# Editing a minibinder against a Spartinivicinus antibiotic biosynthesis monooxygenase

Target sequence: MSEFIEIFRFKLKAGATQTELETANQTLQQFIQQQSGFLYRSLSFNNVTHEWLSINYWESEAAAQAVANQFMESQLTQAYMAIVDNNTINKELSTVVACQAGSSCGES

Starting binder, 80 residues: SDPEAVVDMIIFGLVSGMPDAVEKRLDRLAEESPVGAALRFAFEVVIAGDPDAPPDELKERLRRAAAEKLPEKAEAFRRR

Here is the predicted structure of the unmutated complex.
Amino acid sequence: MSEFIEIFRFKLKAGATQTELETANQTLQQFIQQQSGFLYRSLSFNNVTHEWLSINYWESEAAAQAVANQFMESQLTQAYMAIVDNNTINKELSTVVACQAGSSCGES
Amino acid sequence: SDPEAVVDMIIFGLVSGMPDAVEKRLDRLAEESPVGAALRFAFEVVIAGDPDAPPDELKERLRRAAAEKLPEKAEAFRRR
């Protein structure tokens, strides 16, 4: 099975802040860390488009798909869902063809 | 739970490609309250119509369908 990527692009609801998103993202990471097949994720901001980008790597498409039911049930995902402006969400899915590792993100 | 928060959750799940997970969550909410049951019904109306409509339109369709199911609770479905 090939590794699999989920890419979410979004803006925050009016009045929401980067600090609030970072807090909600840490809580979401607690949920994601528990999911079978999770590999890596990052949260970044595009200064040109003013969009946030959440990229999630999974061992397989099946691993990513299996998360959906638990995502909707968990209290750990609620703050993240509440802060995102649904009108701006764009989701892209892709299969990893090649993977090369470098320095770790998020710990620096 | 806040009815508008449930509307947001439904739309988030639909836009993110998780309609089955939304339905399962709504099945449980429907067991918890008449408002939950109204939103569970409204979800069916939205899915049966045009679920690919823009999110604000989908939210309005959800609110309208839920309010028609429980007219005495209609104010609870209005966005503040």

The site combined a nonpolar patch on the target (Phe71, Met72, Met81, Val84, Ile89) with a polar rim (Lys13, Asn69, Glu73, Asn86, Asn87, Lys91). The binder's first helix lay on the patch, its second ran past target Asn69 and Glu73, and its fourth met Asn86 and Asn87.

All structures and binding outcomes here were computed, and none was measured in the lab. Each design was built on, and compared with, the best one so far, called the parent.

## S16Q+D20L

S16Q+D20L was predicted to be unfavorable for binding. Binder Ser16, in helix 1, had made a backbone hydrogen bond to target Lys91, while Asp20 in helix 2 only grazed target Asn69. The variant had no reliable pose, so the cause remained open.

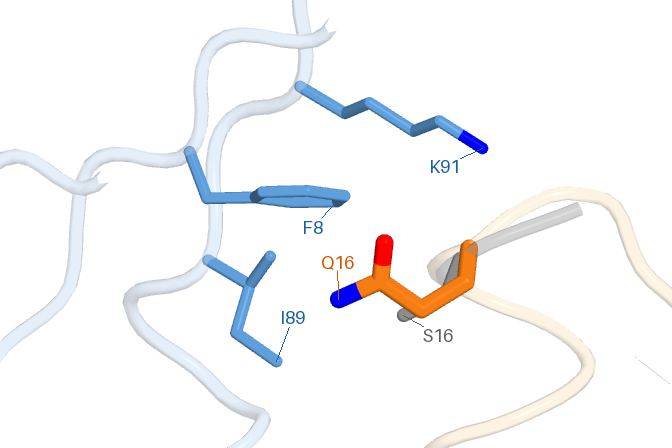
S16Q near target Phe8, Ile89 and Lys91, with the old side chain gray, the new one orange and target residues blue. Only one of the repeated predictions is pictured each time, with dashes for its possible hydrogen bonds; some don't hold up in repeat predictions, and the text doesn't count them.

## D8E+F12W

With D8E+F12W applied, predicted binding went down. In helix 1, Glu8 kept the salt bridge to target Lys13 but lacked Asp8's backbone hydrogen bond to Asn86. Trp12 retained Phe12's target partners (Phe71, Met81, Val84, Ile89) and added Tyr80. However, binder Met18 lost target Phe71 and binder Lys24 lost target Asn69, so the larger ring may have displaced its neighbors.

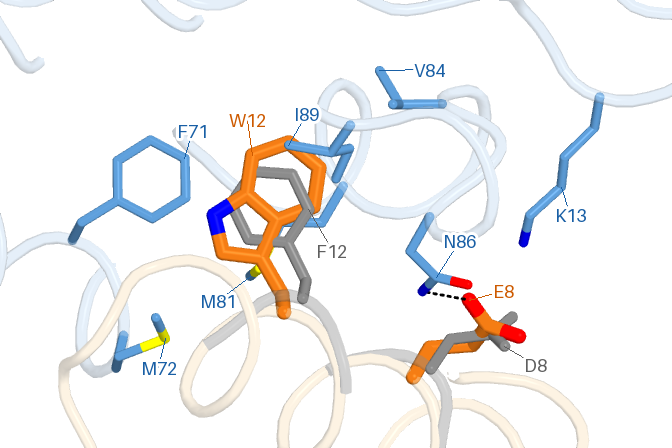
D8E+F12W with target Lys13, Phe71, Met81, Val84, Asn86 and Ile89.

## F12A+K59R

The F12A+K59R variant showed far poorer predicted binding and no dependable pose. Alanine removed the ring that had covered the nonpolar patch, probably leaving a gap. Binder Lys59, in helix 4, had only brushed target Asn86, though its edit was not tested alone.

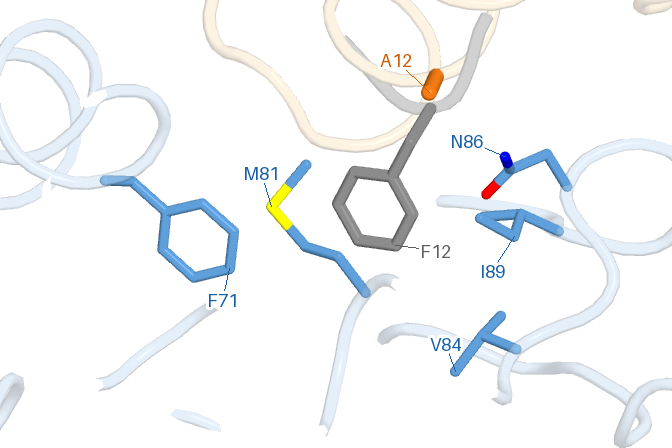
F12A with target Phe71, Met81, Val84 and Ile89.

## F12Y+G13K

F12Y+G13K behaved in the model as a severely compromised binder, without a settled pose. Tyrosine added a hydroxyl to a ring in nonpolar surroundings. Lysine put a long, charged side chain where helix 1's Gly13 had sat close to target Met72. Either could have disrupted packing.

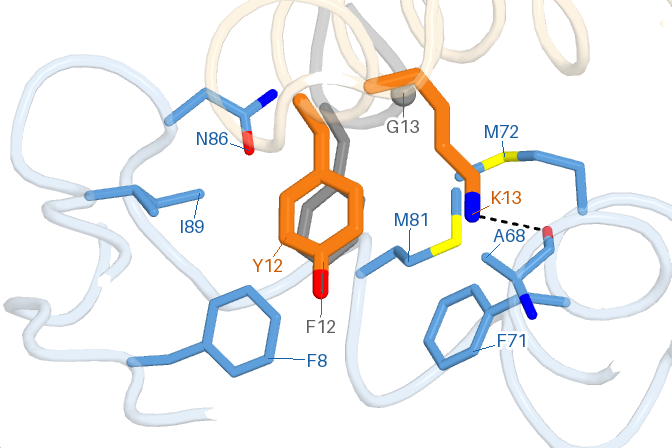
F12Y+G13K with target Phe71, Met72, Met81 and Ile89.

## S16E+K24R

In the S16E+K24R variant, predicted recognition of the target was poorer than in the parent. Glutamate might in principle have paired with target Lys91, and arginine kept the charge of helix 2's Lys24, which had rested against target Asn69. No trustworthy pose emerged to show either contact.

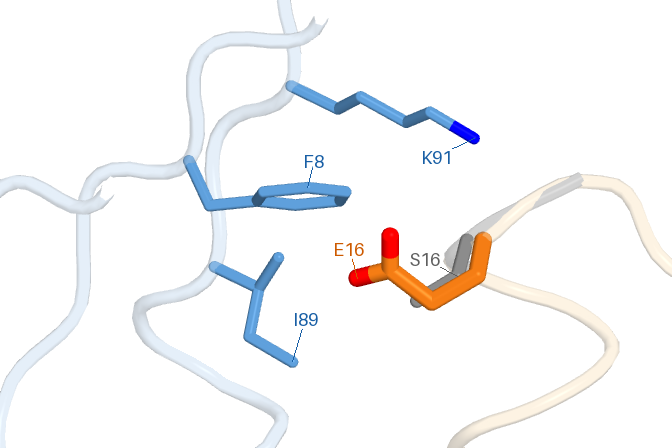
S16E beside target Phe8, Ile89 and Lys91.

## D20Y+R25F

D20Y+R25F strengthened the predicted interaction with the target. In helix 2, Phe25 gave up Arg25's salt bridge to target Glu73 and settled against Met72, while Tyr20, like Asp20, only skimmed target Asn69. Binder Met9 gained target Gln78 and binder Asp8 added a hydrogen bond to target Asn86, although binder Met18, Ala21 and Lys24 each lost a contact.

An aromatic ring against methionine plausibly outweighed an exposed salt bridge, but the two edits were not separated. This design became the parent.

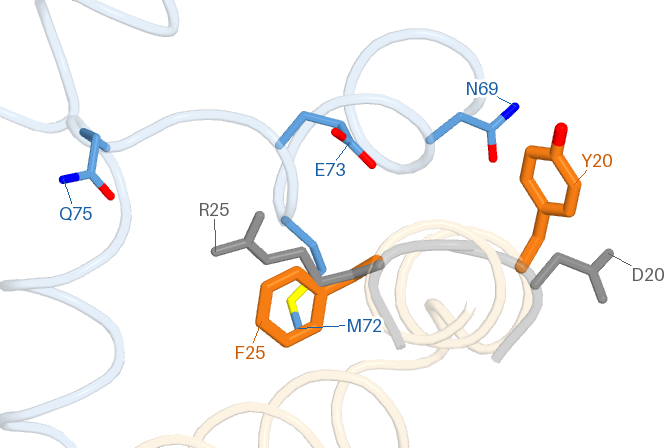
D20Y+R25F with target Asn69, Met72 and Glu73.

## F12L+Y20F

F12L+Y20F was modelled as strongly unfavorable, with no credible pose. Leucine kept binder position 12 nonpolar but lacked the broad, flat face of phenylalanine, which the patch may need. Y20F removed a hydroxyl at the edge of the site, and its share was unknown.

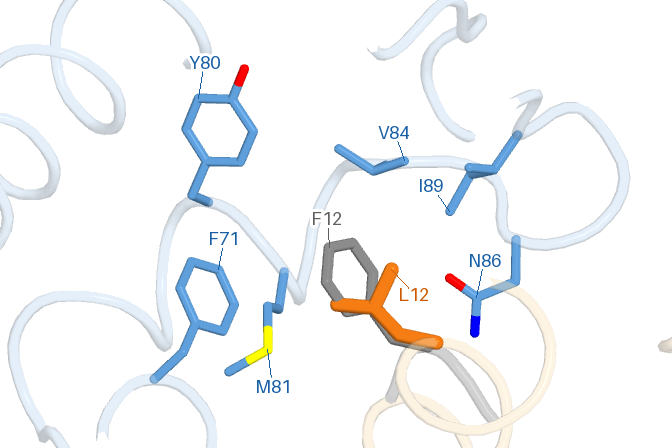
F12L with target Phe71, Met81, Val84 and Ile89.

## K24Q+K73L

When K24Q+K73L was applied, predicted binding went up. Gln24, like Lys24, only brushed target Asn69 and Glu73, and binder position 73, in helix 5, had no lasting target contact before or after. The new packing lay nearby: binder Ala21 on target Ala68, Val22 on Met72 and Phe25 on Glu73. Helix 2 seemed to seat more closely, though the edited residues' own contacts did not explain why. Both edits were carried forward.

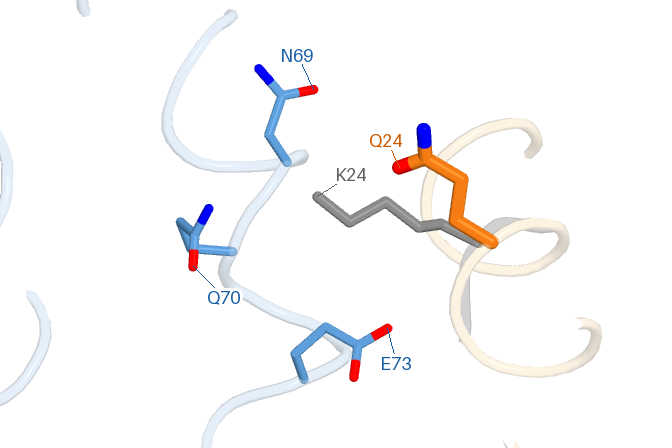
K24Q near target Asn69, Gln70 and Glu73.

## D8Q+L70N

The D8Q+L70N variant showed better predicted binding. Gln8 traded Asp8's salt bridge with target Lys13 for packing against it, still hydrogen-bonded to target Asn86, and added hydrogen bonds to the backbone of target Met81 and Val84. An amide can donate to backbone carbonyls, which a charged carboxylate cannot.

Binder position 70, in a loop, made no stable target contact either way, so Gln8 was the likelier, though unproven, source of the gain. This design became the parent.

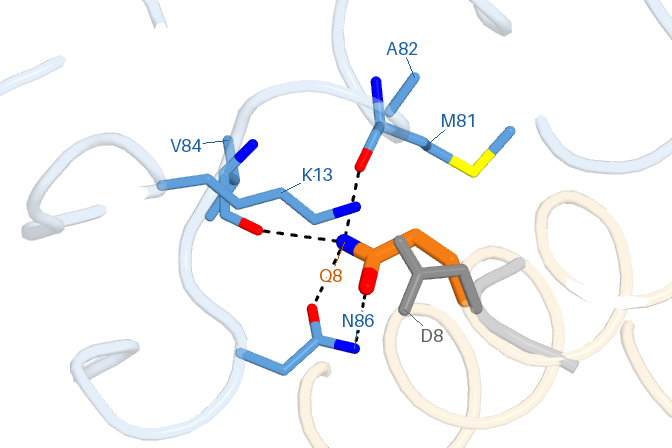
D8Q with target Lys13, Met81, Val84 and Asn86.

## Q24R+F25D

Q24R+F25D behaved as a much weaker binder in the prediction, and its pose was unresolved. Binder Phe25 had packed on target Met72 and Glu73. Aspartate removed that surface and probably brought a negative charge close to Glu73. Arg24 replaced a glutamine that made only glancing contact.

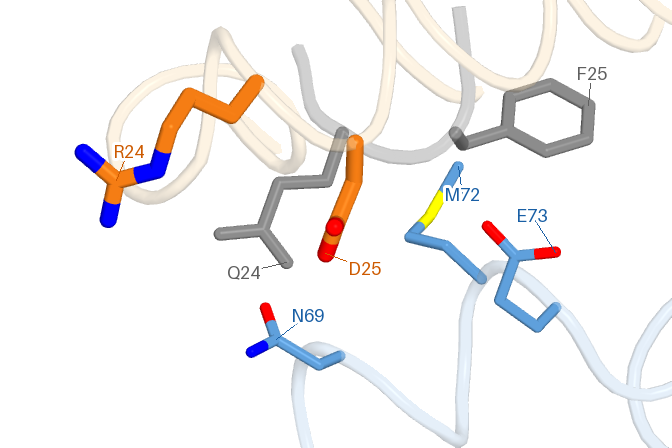
Q24R+F25D laid onto the parent's pose, with target Asn69, Met72 and Glu73.

## Y20L+P55L

With Y20L+P55L, predicted recognition was far poorer than in the parent. Leu20 lost tyrosine's light touch on target Asn69. In helix 4, Leu55 packed on target Asn86 and Asn87 as proline had, but binder Asp56 lost its backbone hydrogen bond to Asn87, and binder Gln8 came off target Lys13. Proline's rigid ring may have held the neighboring backbone in place.

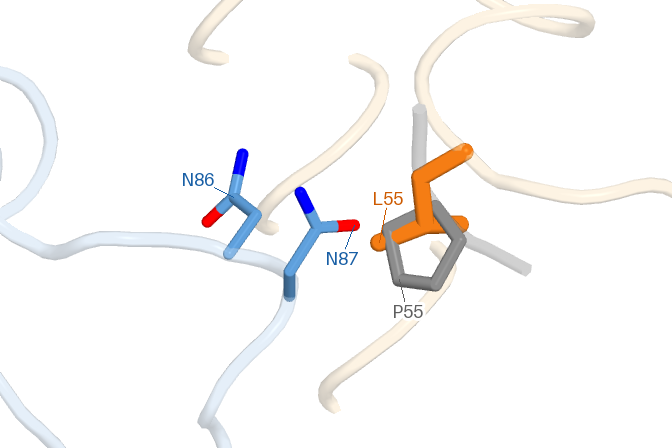
P55L against target Asn86 and Asn87.

## F12M+V22I

F12M+V22I greatly weakened the predicted interaction and left no reliable pose. In the parent, binder Phe12 also reached target Phe8, and flexible methionine may have filled this space poorly. Ile22 added bulk in helix 2, where valine already touched target Met72.

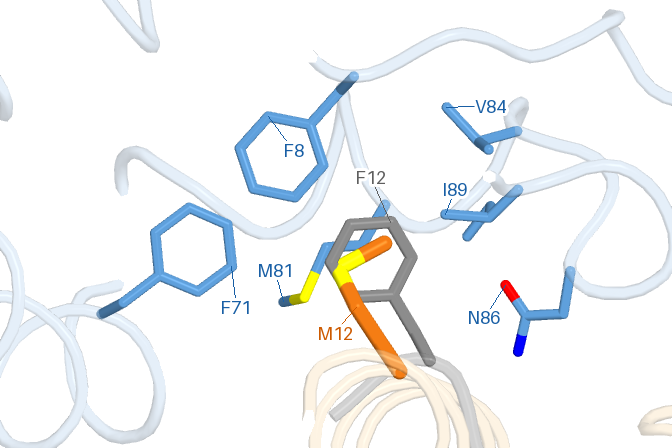
F12M with target Phe8, Phe71, Met81, Val84 and Ile89.

## M18R+V22I

M18R+V22I was predicted to be very unfavorable, and no convincing pose was found. Binder Met18, in the loop after helix 1, had lain against target Ala68 and Phe71, a poor setting for a charge. Because V22I was shared with the preceding design, it could also have contributed to both losses.

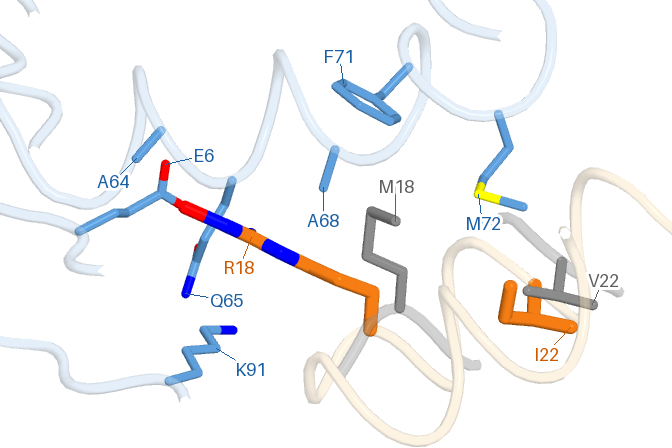
M18R+V22I with target Ala68, Phe71 and Met72.

## M9L+F12H

With M9L+F12H applied, predicted binding fell sharply. In helix 1, Leu9 kept target Gln78 and Met81 but lost methionine's reach to Met72. His12 hydrogen-bonded to the backbone of target Met81 and still packed on Met81, Val84 and Ile89, yet lost Phe8 and Phe71. The new polar bond apparently did not repay the lost nonpolar contact.

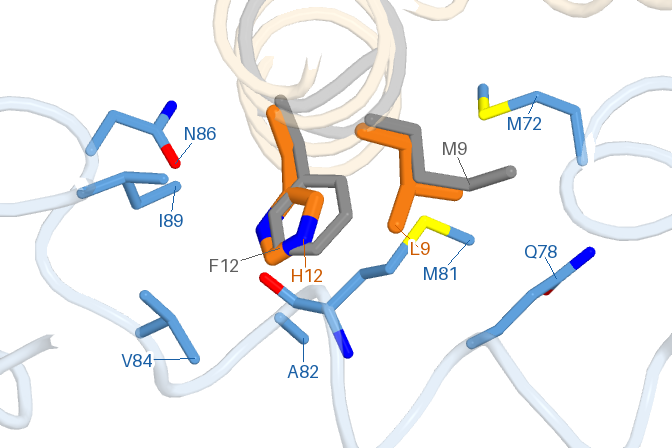
M9L+F12H with target Met72, Gln78, Met81, Val84 and Ile89.

## A21Y+F25W

The A21Y+F25W variant showed much poorer predicted binding. Tyr21 kept alanine's target partners (Ala68, Asn69, Met72), and Trp25 kept phenylalanine's while adding a hydrogen bond to the backbone of target Met72. Farther off, binder Gln8 lost its packing on target Lys13 and its backbone bond to Asn86, and binder Met9 moved from target Gln78 to Phe71. The extra bulk on helix 2 may have shifted helix 1.

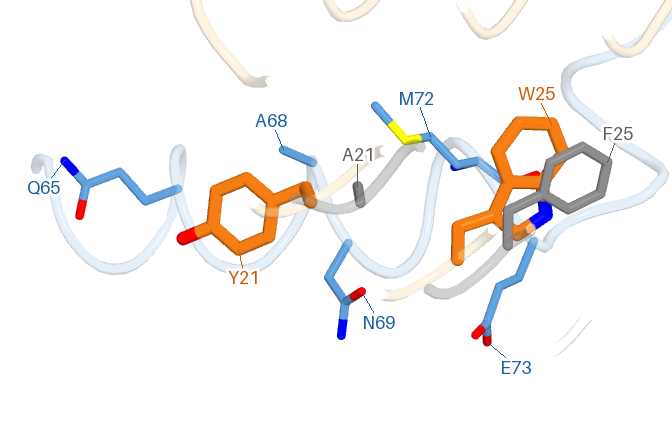
A21Y+F25W with target Ala68, Asn69, Met72 and Glu73.

## S16W+M18Y

S16W+M18Y was modelled as a badly compromised binder with no dependable pose. Large rings replaced the small serine beside target Lys91 and the flexible methionine on target Ala68 and Phe71. Crowding was plausible at either position.

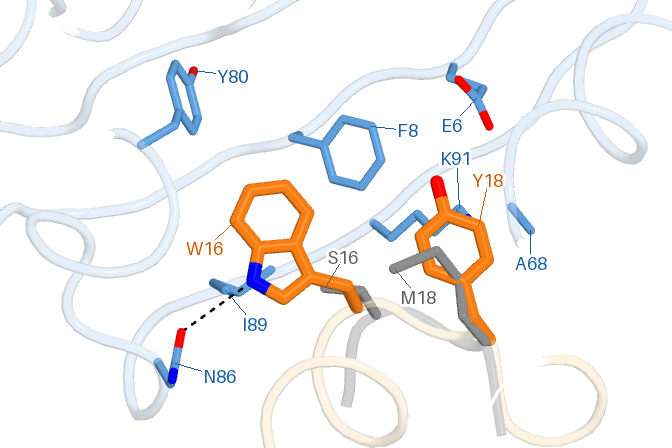
S16W+M18Y with target Phe8, Ala68, Ile89 and Lys91.

## The best design

The best design carried D8Q+D20Y+K24Q+R25F+L70N+K73L. It was predicted to bind far better than the starting binder, with a confidently modelled interface.

Final sequence: SDPEAVVQMIIFGLVSGMPYAVEQFLDRLAEESPVGAALRFAFEVVIAGDPDAPPDELKERLRRAAAEKNPELAEAFRRR

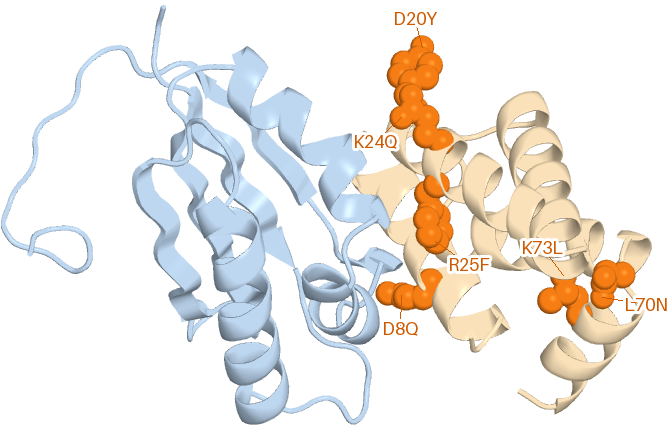
The final complex, with the target pale blue, the binder pale orange and side chains that differ from the start as orange spheres.

## What this target wants

The predictions favored phenylalanine at binder position 12, against target Phe8, Phe71, Met81, Val84 and Ile89. Every design that replaced it fared worse, whether the substitute was smaller, larger or more polar. Binder Met9, Val15 and Met18 supplied the surrounding nonpolar packing. On helix 2, the favored arrangement was small Ala21 and Val22 with Phe25 around target Met72, while Arg28 kept a salt bridge to target Glu73.

At the rim, the predictions favored a neutral amide at binder position 8 that could reach the target backbone, a small serine at 16, and Pro55 with Asp56 against target Asn86 and Asn87. Tyr20, Gln24, Asn70 and Leu73 came with predicted gains but made little or no target contact.

The predictions argued against charge at binder position 18, an acid at 25, and extra bulk at 16, 21 or 22. Since all edits came in pairs, these preferences for single positions remain inferences.